This site on an HxlR family transcriptional regulator, a DNA-binding protein from Pseudomonadota, poses a mixed chemical problem. Aliphatic side chains lie among serines, exposed backbone and charges of both signs, so a binder must cover nonpolar surface while compensating polar groups for the water they lose.

Target sequence: MPTNSHSVLHCQGEHDHAAQTSCSLGKVIDRLADKWAIMAIAQLSDGSLRFNELMRRLPGVSHRMLTLTVRALERDGIVLRTASHSGPAKVDYTLTELGISLLGPLGHLARWADARQDDIVAARASYDQAETARKETQARQHRL

Starting minibinder, 75 residues: PPSPFSLDQNVEWMVRVVRVAAANNDPESAVDWLDGHMRRHGMADKADEVVAKAKELLGQGKTEELVEFIERLRQ

Structure prediction before any mutation:
Amino acid sequence: MPTNSHSVLHCQGEHDHAAQTSCSLGKVIDRLADKWAIMAIAQLSDGSLRFNELMRRLPGVSHRMLTLTVRALERDGIVLRTASHSGPAKVDYTLTELGISLLGPLGHLARWADARQDDIVAARASYDQAETARKETQARQHRL
Amino acid sequence: PPSPFSLDQNVEWMVRVVRVAAANNDPESAVDWLDGHMRRHGMADKADEVVAKAKELLGQGKTEELVEFIERLRQ
């Protein structure tokens, strides 16, 4: 039997408030909430990189922020810091097997986002039109 | 465009990604990743052939046969 009916999207916090903190999806979101974490994983998807090369591929990231990001990924077992095999450079960052396993789910999410971008744009425009109408009604009521 | 990785490095990495994706029962992601990786790293002329093989072999659970096919790129 396929397992598609056993979605792990549901966080089961029935009668036990402590159980709501053990949700696997919630824990993953907490660990990867930093956009630099996801972007760093994506840049490492093609192979290992030196710190400075990774930073060059992430426009806008500071040295301090990337340092914190790769340390957190290393702590979570997603990234491995290894000695370089060439030249005087000392350190490569590479995805572990756990890190590589995230490329599938992230790829699925990215493909969904790309496929649905027009739907999202349309929904935002509809919402913004409704918000404009509500603000105009409220403004007219203030003048009365 | 030139890859910053050697052919040996690329083949080694492709084999690793394919094995992880197969272990996760996610052949569609492996196929998509292979297609993109090969085109970004100087193997665009072989990408269609490898993608077709990946669809065939991973769909049959024949991961190690796909690995052998990818290894032949070193030749």
């Amino acid at each position: 039997m396929p397992t598609n009916s056993h979605s792990v999207l549901h966080c089961q916090g029935e009668h036990d408030h402590a159980a709501q903190t053990s949700c696997s999806l919630g824990k993953v979101i907490d660990r990867l909430a930093d956009k630099w974490a996801i972007m760093a994983i994506a840049q490492l998807s093609d192979g290992s990189l030196r710190f400075n090369e990774l930073m060059r591929r992430l426009p806008g990231v500071s040295h301090r922020m990337l340092t914190l990001t790769v340390r957190a990924l290393e702590r979570d077992g997603i990234v491995l810091r290894t000695a370089s095999h060439s030249g005087p450079a000392k350190v490569d960052y590479t995805l572990t097997e756990l890190g590589i396993s995230l490329l599938g789910p992230l790829g699925h999410l990215a493909r969904w986002a790309d496929a649905r971008q027009d739907d999202i744009v349309a929904a935002r425009a509809s919402y913004d039109q409704a918000e404009t109408a509500r603000k105009e009604t409220q403004a007219r009521q203030h003048r009365l | 465009p030139p890859s910053p990785f050697s052919l040996d490095q690329n083949v080694e990495w492709m084999v690793r990604v394919v094995r992880v994706a197969a272990a996760n029962n996610d052949p569609e992601s492996a196929v998509d990743w292979l297609d993109g990786h090969m085109r970004r790293h100087g193997m665009a002329d072989k990408a269609d052939e490898v993608v077709a093989k990946a669809k065939e072999l991973l769909g049959q659970g024949k991961t190690e046969e796909l690995v052998e096919f990818i290894e032949r790129l070193r030749q």

All structures and binding outcomes here are predictions drawn from a modelled interface, not measurements.

At the start, the binder's first helix lies across target Ile100, its second runs from target His108 and Arg111 to target Asp46, and its N-terminal loop rests near target Gly47. Each candidate is made by mutating the running best, which is initially the starting binder.

## Candidate 1: R16K

Should R16K be made, recognition of the target is predicted to continue essentially unaltered. In the binder's first helix, Arg16 hydrogen-bonds to the backbone of target Leu95 and lies against target Ile100. Lysine loses the bond but keeps the packing, which suggests that the bond is dispensable when a long, cationic side chain remains. Arg16 stays.

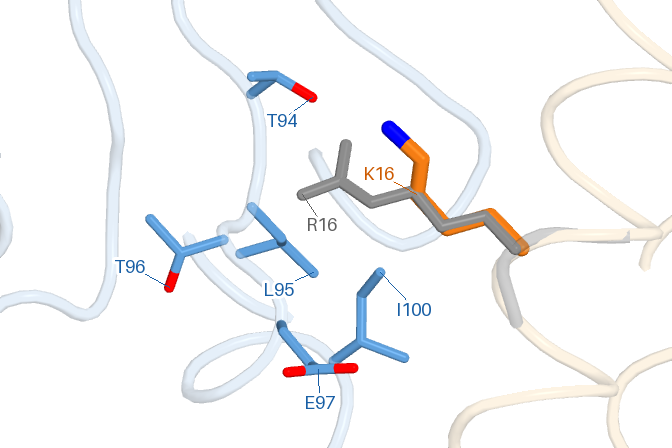
R16K near target Leu95 and Ile100, with the old side chain gray, the new one orange and target residues blue. The close-ups each come from a single predicted structure, whose polar contacts are dashed; the text goes by what most predictions agree on, which may be fewer bonds.

## Candidate 2: F5Y

The F5Y variant is predicted to associate with the target more readily than the running best. Phe5, in the binder's N-terminal loop, rests on target Asp46, Gly47 and Ser48. Tyrosine preserves that contact and adds hydrogen bonds to the backbone of the latter two, probably because its hydroxyl suits their exposed peptide groups. F5Y is carried forward.

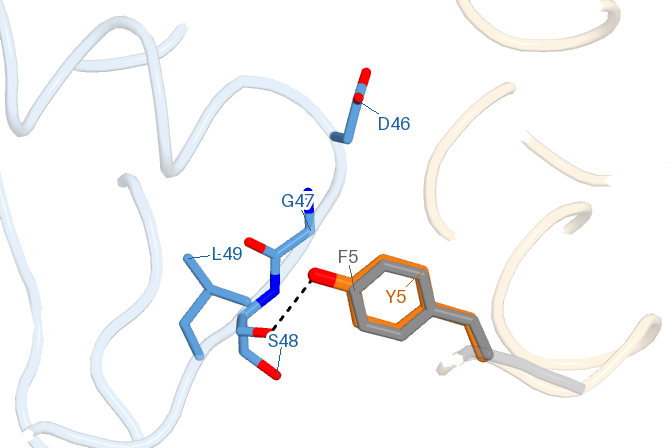
F5Y beside target Asp46, Gly47, Ser48 and Leu49.

## Candidate 3: E68A

With E68A, the computed consequence is that binding roughly holds. Neither glutamate nor alanine makes lasting contact with the target from this spot in the binder's fourth helix, so the charge seems to matter little to the interface. The mutation is not kept.

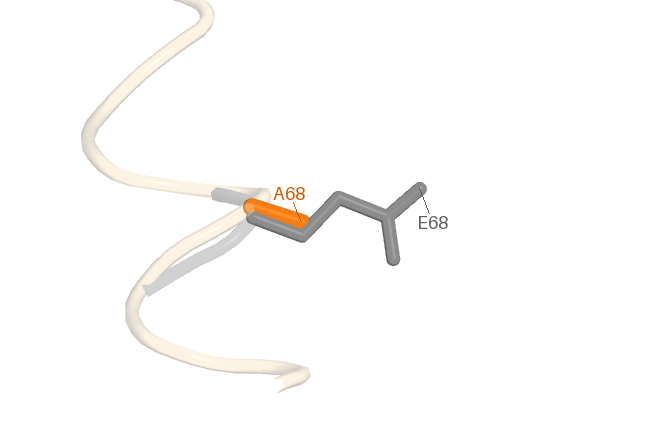
E68A, with no target residue near enough to be drawn.

## Candidate 4: R16M and H37M

Swapping in R16M and H37M is expected to leave a far weaker binder. Binder Arg16 had hydrogen-bonded to the backbone of target Leu95, and binder His37, in the second helix, to target Asp46. Methionine side chains can donate neither bond. The variant cannot be placed reliably on the target, and this pair alone cannot show which change is responsible. Both are dropped.

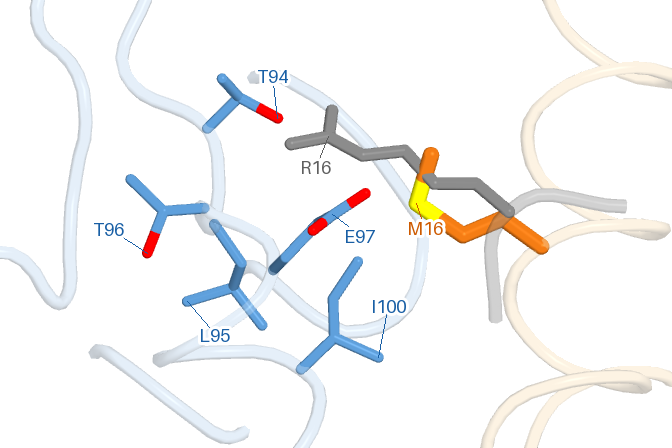
R16M near target Leu95, Glu97 and Ile100.

## Candidate 5: N24R

N24R makes predicted binding weaker. Asn24, in the binder's first helix, only grazes target Ser101, whereas arginine settles against it. The added contact does not explain the loss, though a bulky positive group may be unwelcome here. The running best is unchanged.

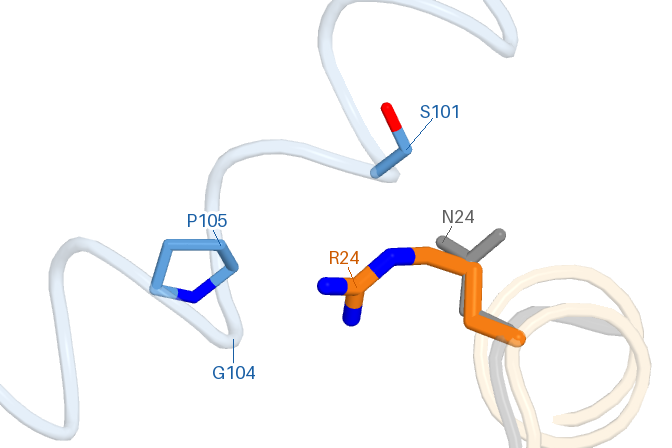
N24R beside target Ser101, Gly104 and Pro105.

## Candidate 6: R16M

Should R16M be made alone, modelled recognition deteriorates sharply. No dependable bound arrangement replaces the one in which binder Arg16 meets target Leu95 and Ile100. Since lysine is tolerated without the backbone hydrogen bond, the likely requirement is a positive or at least polar tip. R16M would suffice to explain candidate 4, leaving the effect of H37M unknown. Arg16 is retained.

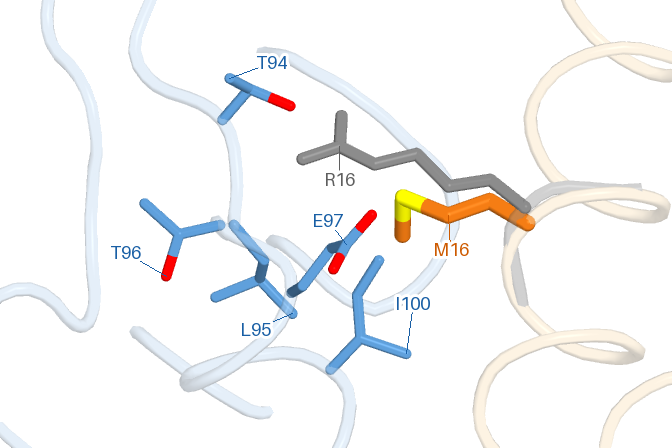
R16M laid onto the earlier design's pose, near target Leu95, Glu97 and Ile100.

## Candidate 7: V20F

The V20F variant is expected to associate far less readily than the running best. Val20, in the binder's first helix, nestles against target Glu97, Ile100 and Ser101. With phenylalanine, the complex is too uncertain for contacts to be read. A plausible inference is that the ring is too large for the space between the helices. Val20 stays.

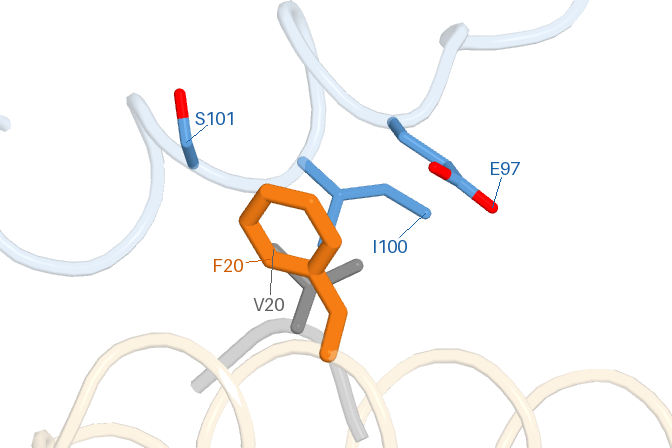
V20F with target Glu97, Ile100 and Ser101.

## Candidate 8: V17L

For V17L, the prediction is that binding worsens. Val17, in the binder's first helix, sits against target Ile100, while leucine only brushes it and target Leu103. Binder Trp33 gains contact with that Leu103 but loses its hydrogen bond to the backbone of target Ser45, and binder Ser29 loses its bond to target His108. The longer side chain appears to shift the wider fit, and it is not adopted.

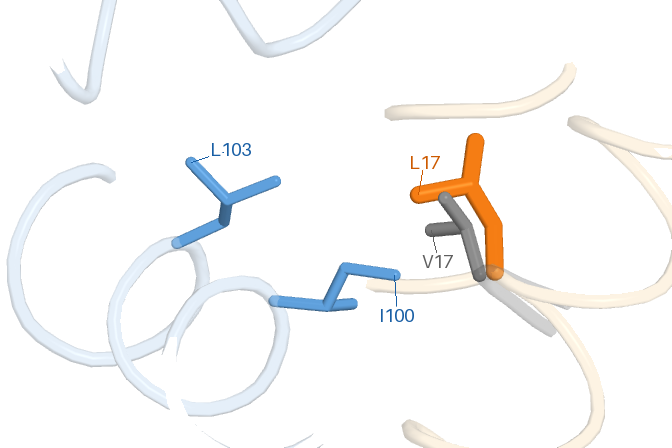
V17L beside target Ile100 and Leu103.

## Candidate 9: D26N and H41R

Introducing D26N and H41R leaves a weaker binder in the model. In one binder loop, Asp26 hydrogen-bonds to target His108, whereas asparagine merely skims target Gly104 and Pro105. In another, His41 hydrogen-bonds to target Asp46, whereas arginine only leans on it despite their opposite charges. Binder Ser29 also loses its bond to target His108. Either mutation could account for the decline, and neither is kept.

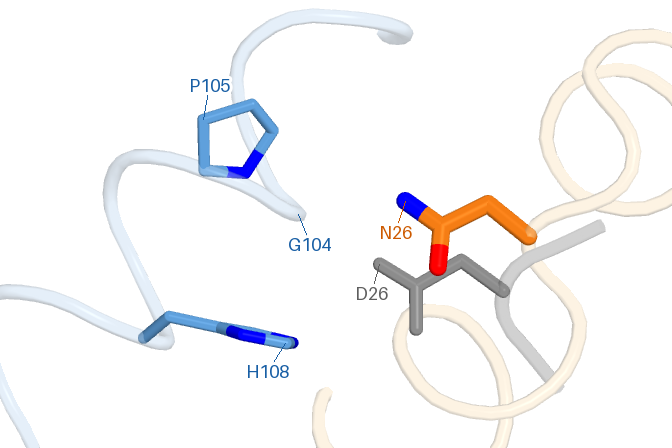
D26N near target Gly104, Pro105 and His108.

## Candidate 10: N24D and D32K

Together, N24D and D32K make predicted binding far weaker. Beforehand, binder Asn24 lightly touches target Ser101, and Asp32 in the binder's second helix forms a salt bridge with target Arg111. Lysine could turn that attraction into repulsion, but there is no trustworthy complex to inspect and N24D may contribute. Both are discarded.

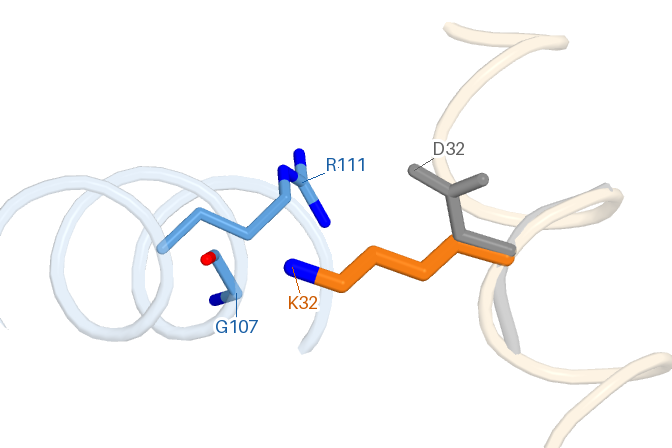
D32K laid onto the earlier design's pose, near target Gly107 and Arg111.

## Candidate 11: R40Y

Should R40Y be made, recognition is expected to deteriorate greatly. Arg40, in the binder's second helix, forms a salt bridge with target Asp46, and the tyrosine variant finds no convincing placement. Loss of the charge pair is a likely cause, although the rigid ring may also fit poorly. Arg40 remains.

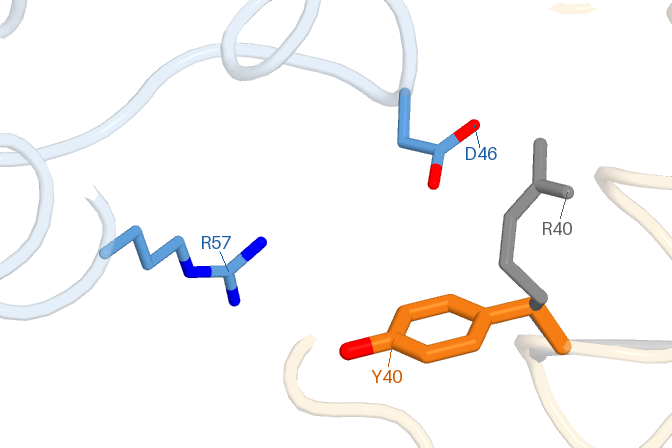
R40Y laid onto the earlier design's pose, near target Asp46 and Arg57.

## Candidate 12: H37S and R40K

The variant bearing H37S and R40K is predicted to associate about as readily as the running best. On the binder's second helix, Ser37 keeps a hydrogen bond to target Asp46 without histidine's packing, and Lys40 keeps the salt bridge. Binder Ser29 loses its bond to target His108. Set beside R40Y, this suggests that charge matters more than arginine's particular shape. The pair is not carried forward.

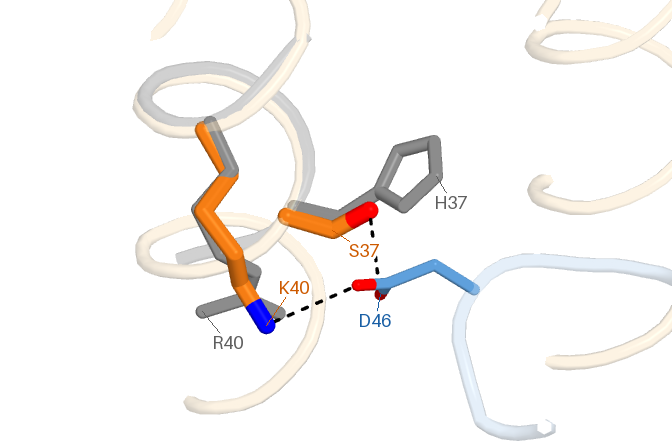
H37S and R40K around target Asp46.

## Candidate 13: Y5L and H37K

In the case of Y5L and H37K, modelled binding worsens. Binder Leu5 scarcely reaches the target loop from Asp46 to Ser48 and lacks tyrosine's hydrogen bonds. Binder Lys37 still lies against target Asp46 but now bonds to its backbone. The lost loop contacts are a reasonable suspect, though the two effects are not separated. Neither mutation is retained.

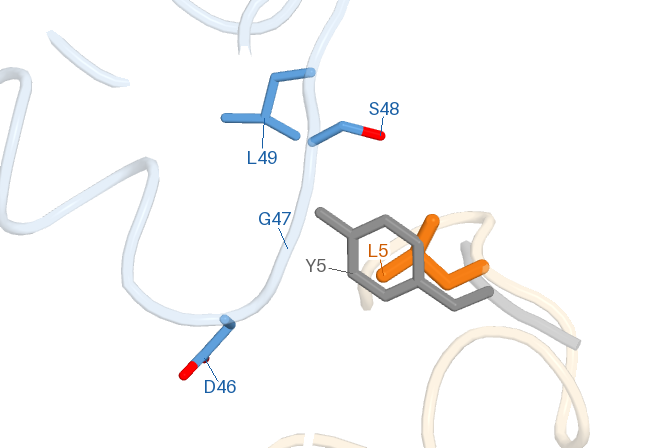
Y5L beside target Asp46, Gly47, Ser48 and Leu49.

## Candidate 14: Y5S

Swapping in Y5S is predicted to leave a weaker binder. Serine has no persistent contact where tyrosine covered target Asp46, Gly47 and Ser48, and binder His41 loses its hydrogen bond to that Asp46. A hydroxyl apparently helps here only when a ring carries it far enough from the binder's loop. Tyr5 stays.

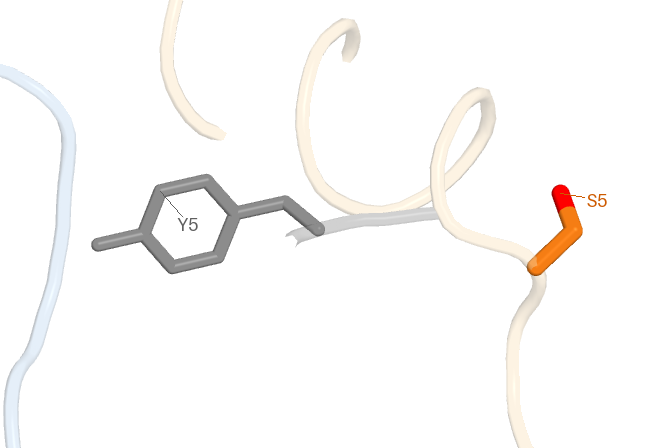
Y5S with the old binder laid onto the new pose and no target residue close enough to be drawn.

## Candidate 15: N24E

N24E makes computed binding stronger. Glutamate in the binder's first helix rests against target Ser101, which asparagine hardly reached, and binder Trp33 gains packing against target Ser45. Arginine reached the same Ser101 and fared worse, so negative charge combined with length may be what helps. The shorter aspartate, tried only with D32K, cannot settle this. N24E joins the running best.

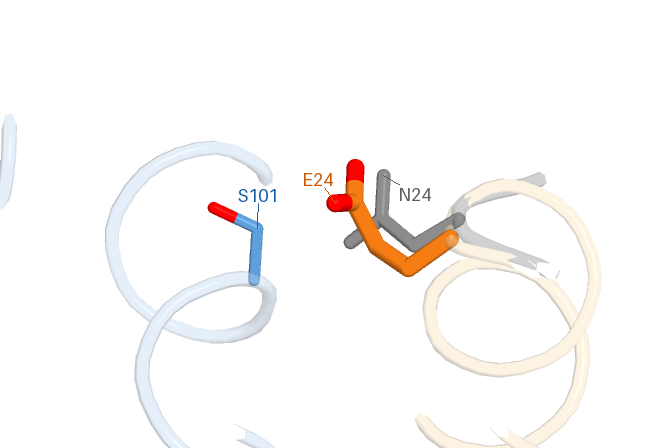
N24E beside target Ser101.

## Candidate 16: W13Q and A21L

Should W13Q and A21L both be made, recognition is predicted to improve. Both lie in the binder's first helix. Gln13 keeps tryptophan's hydrogen bond to the backbone of target Ser45 and its contact with target Asp46 and Gly47, but gives up packing against target Ser45, Leu95 and Ile100. Binder Leu21 reaches target Leu103, a nonpolar contact that alanine lacked.

Elsewhere, binder Asp32 gains packing against target Arg111, and binder Trp33 moves its hydrogen bond from the backbone of target Ser45 to the side chain. The gain could come from either mutation or both, and they are carried forward together.

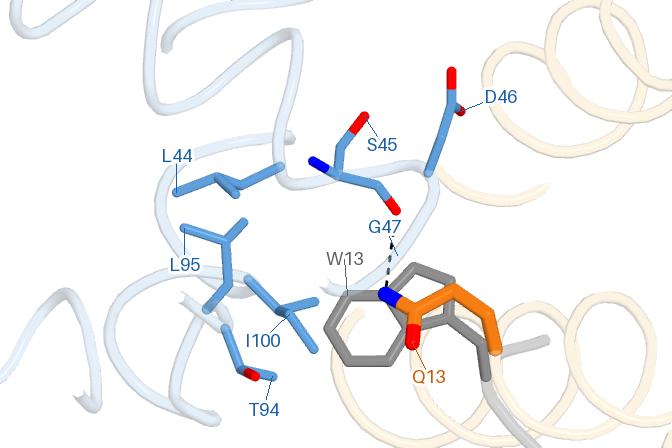
W13Q among target Ser45, Asp46, Gly47, Leu95 and Ile100.

## Candidate 17: S29H

The S29H variant is expected to associate less readily than the running best. Ser29, in the binder's second helix, hydrogen-bonds to target His108 and Arg111. Histidine instead lies against target Gly104, Gly107 and His108, bonding to the backbone of the last. Binder Asp26 loses its bond to target His108, and binder Asp32 its packing against target Arg111. The ring seems to disrupt a polar network worth more than the surface it adds, so Ser29 stays.

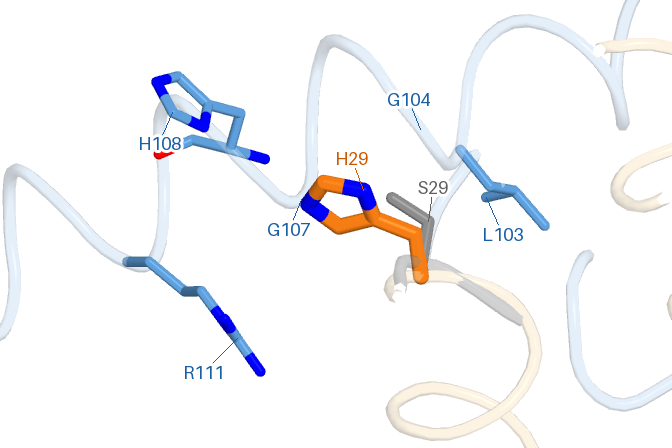
S29H near target Gly104, Gly107, His108 and Arg111.

## Candidate 18: W33F and E71R

With W33F and E71R, predicted binding holds about level. In the binder's second helix, Phe33 still touches target Ser45 but lacks tryptophan's hydrogen bond, and binder Leu21 loses contact with target Leu103. Position 71, in the binder's fourth helix, has no stable target contact before or after. The lost interactions may be modest, unless the distant charge reversal offsets them. Neither mutation is adopted.

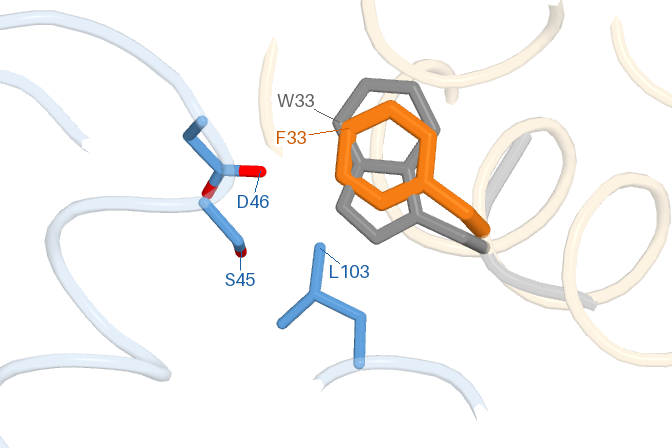
W33F near target Ser45, Asp46 and Leu103.

## The resulting design

The best design overall is candidate 16, which carries F5Y, W13Q, A21L and N24E. It is predicted to bind far better than the starting binder, and its interface is modelled with confidence.

Final sequence: PPSPYSLDQNVEQMVRVVRVLAAENDPESAVDWLDGHMRRHGMADKADEVVAKAKELLGQGKTEELVEFIERLRQ

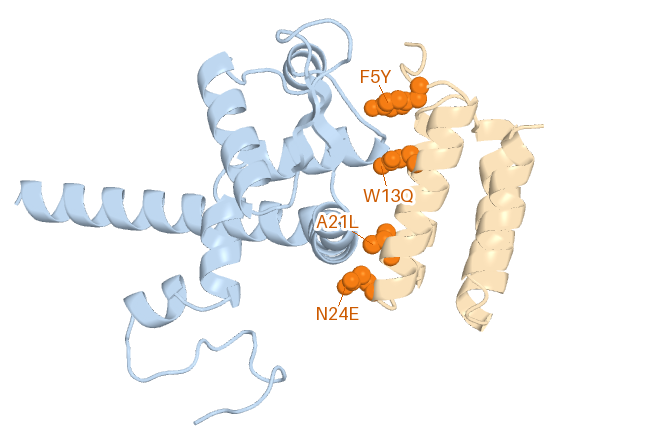
The whole final complex, with the target pale blue, the binder pale orange and the side chains that differ from the start as orange spheres.

## What this target wants

Around target Ser45 to Ser48, the predictions favor hydrogen-bonding groups and a positive charge. On the binder, that means tyrosine at 5, arginine or lysine at 40, and polar partners for target Asp46 at 37 and 41, both histidine in the best design. Glutamine serves at 13, though it is tested only alongside leucine at 21, and either tryptophan or phenylalanine appears acceptable at 33.

Along target Glu97 to Leu103, they favor compact valines at binder positions 17 and 20, with a long cationic side chain at 16 and glutamate at 24. At target His108 and Arg111, they favor a network of short polar side chains from binder Asp26, Ser29 and Asp32. Binder Glu28, never mutated, also forms a salt bridge with that arginine in the final model.

The predictions argue against extra bulk at binder positions 17, 20 and 29, methionine at 16, tyrosine at 40, arginine at 24 and loss of the ring at 5. Neutralizing position 26 or reversing the charge at 32 also looks risky, on the evidence of paired mutations only.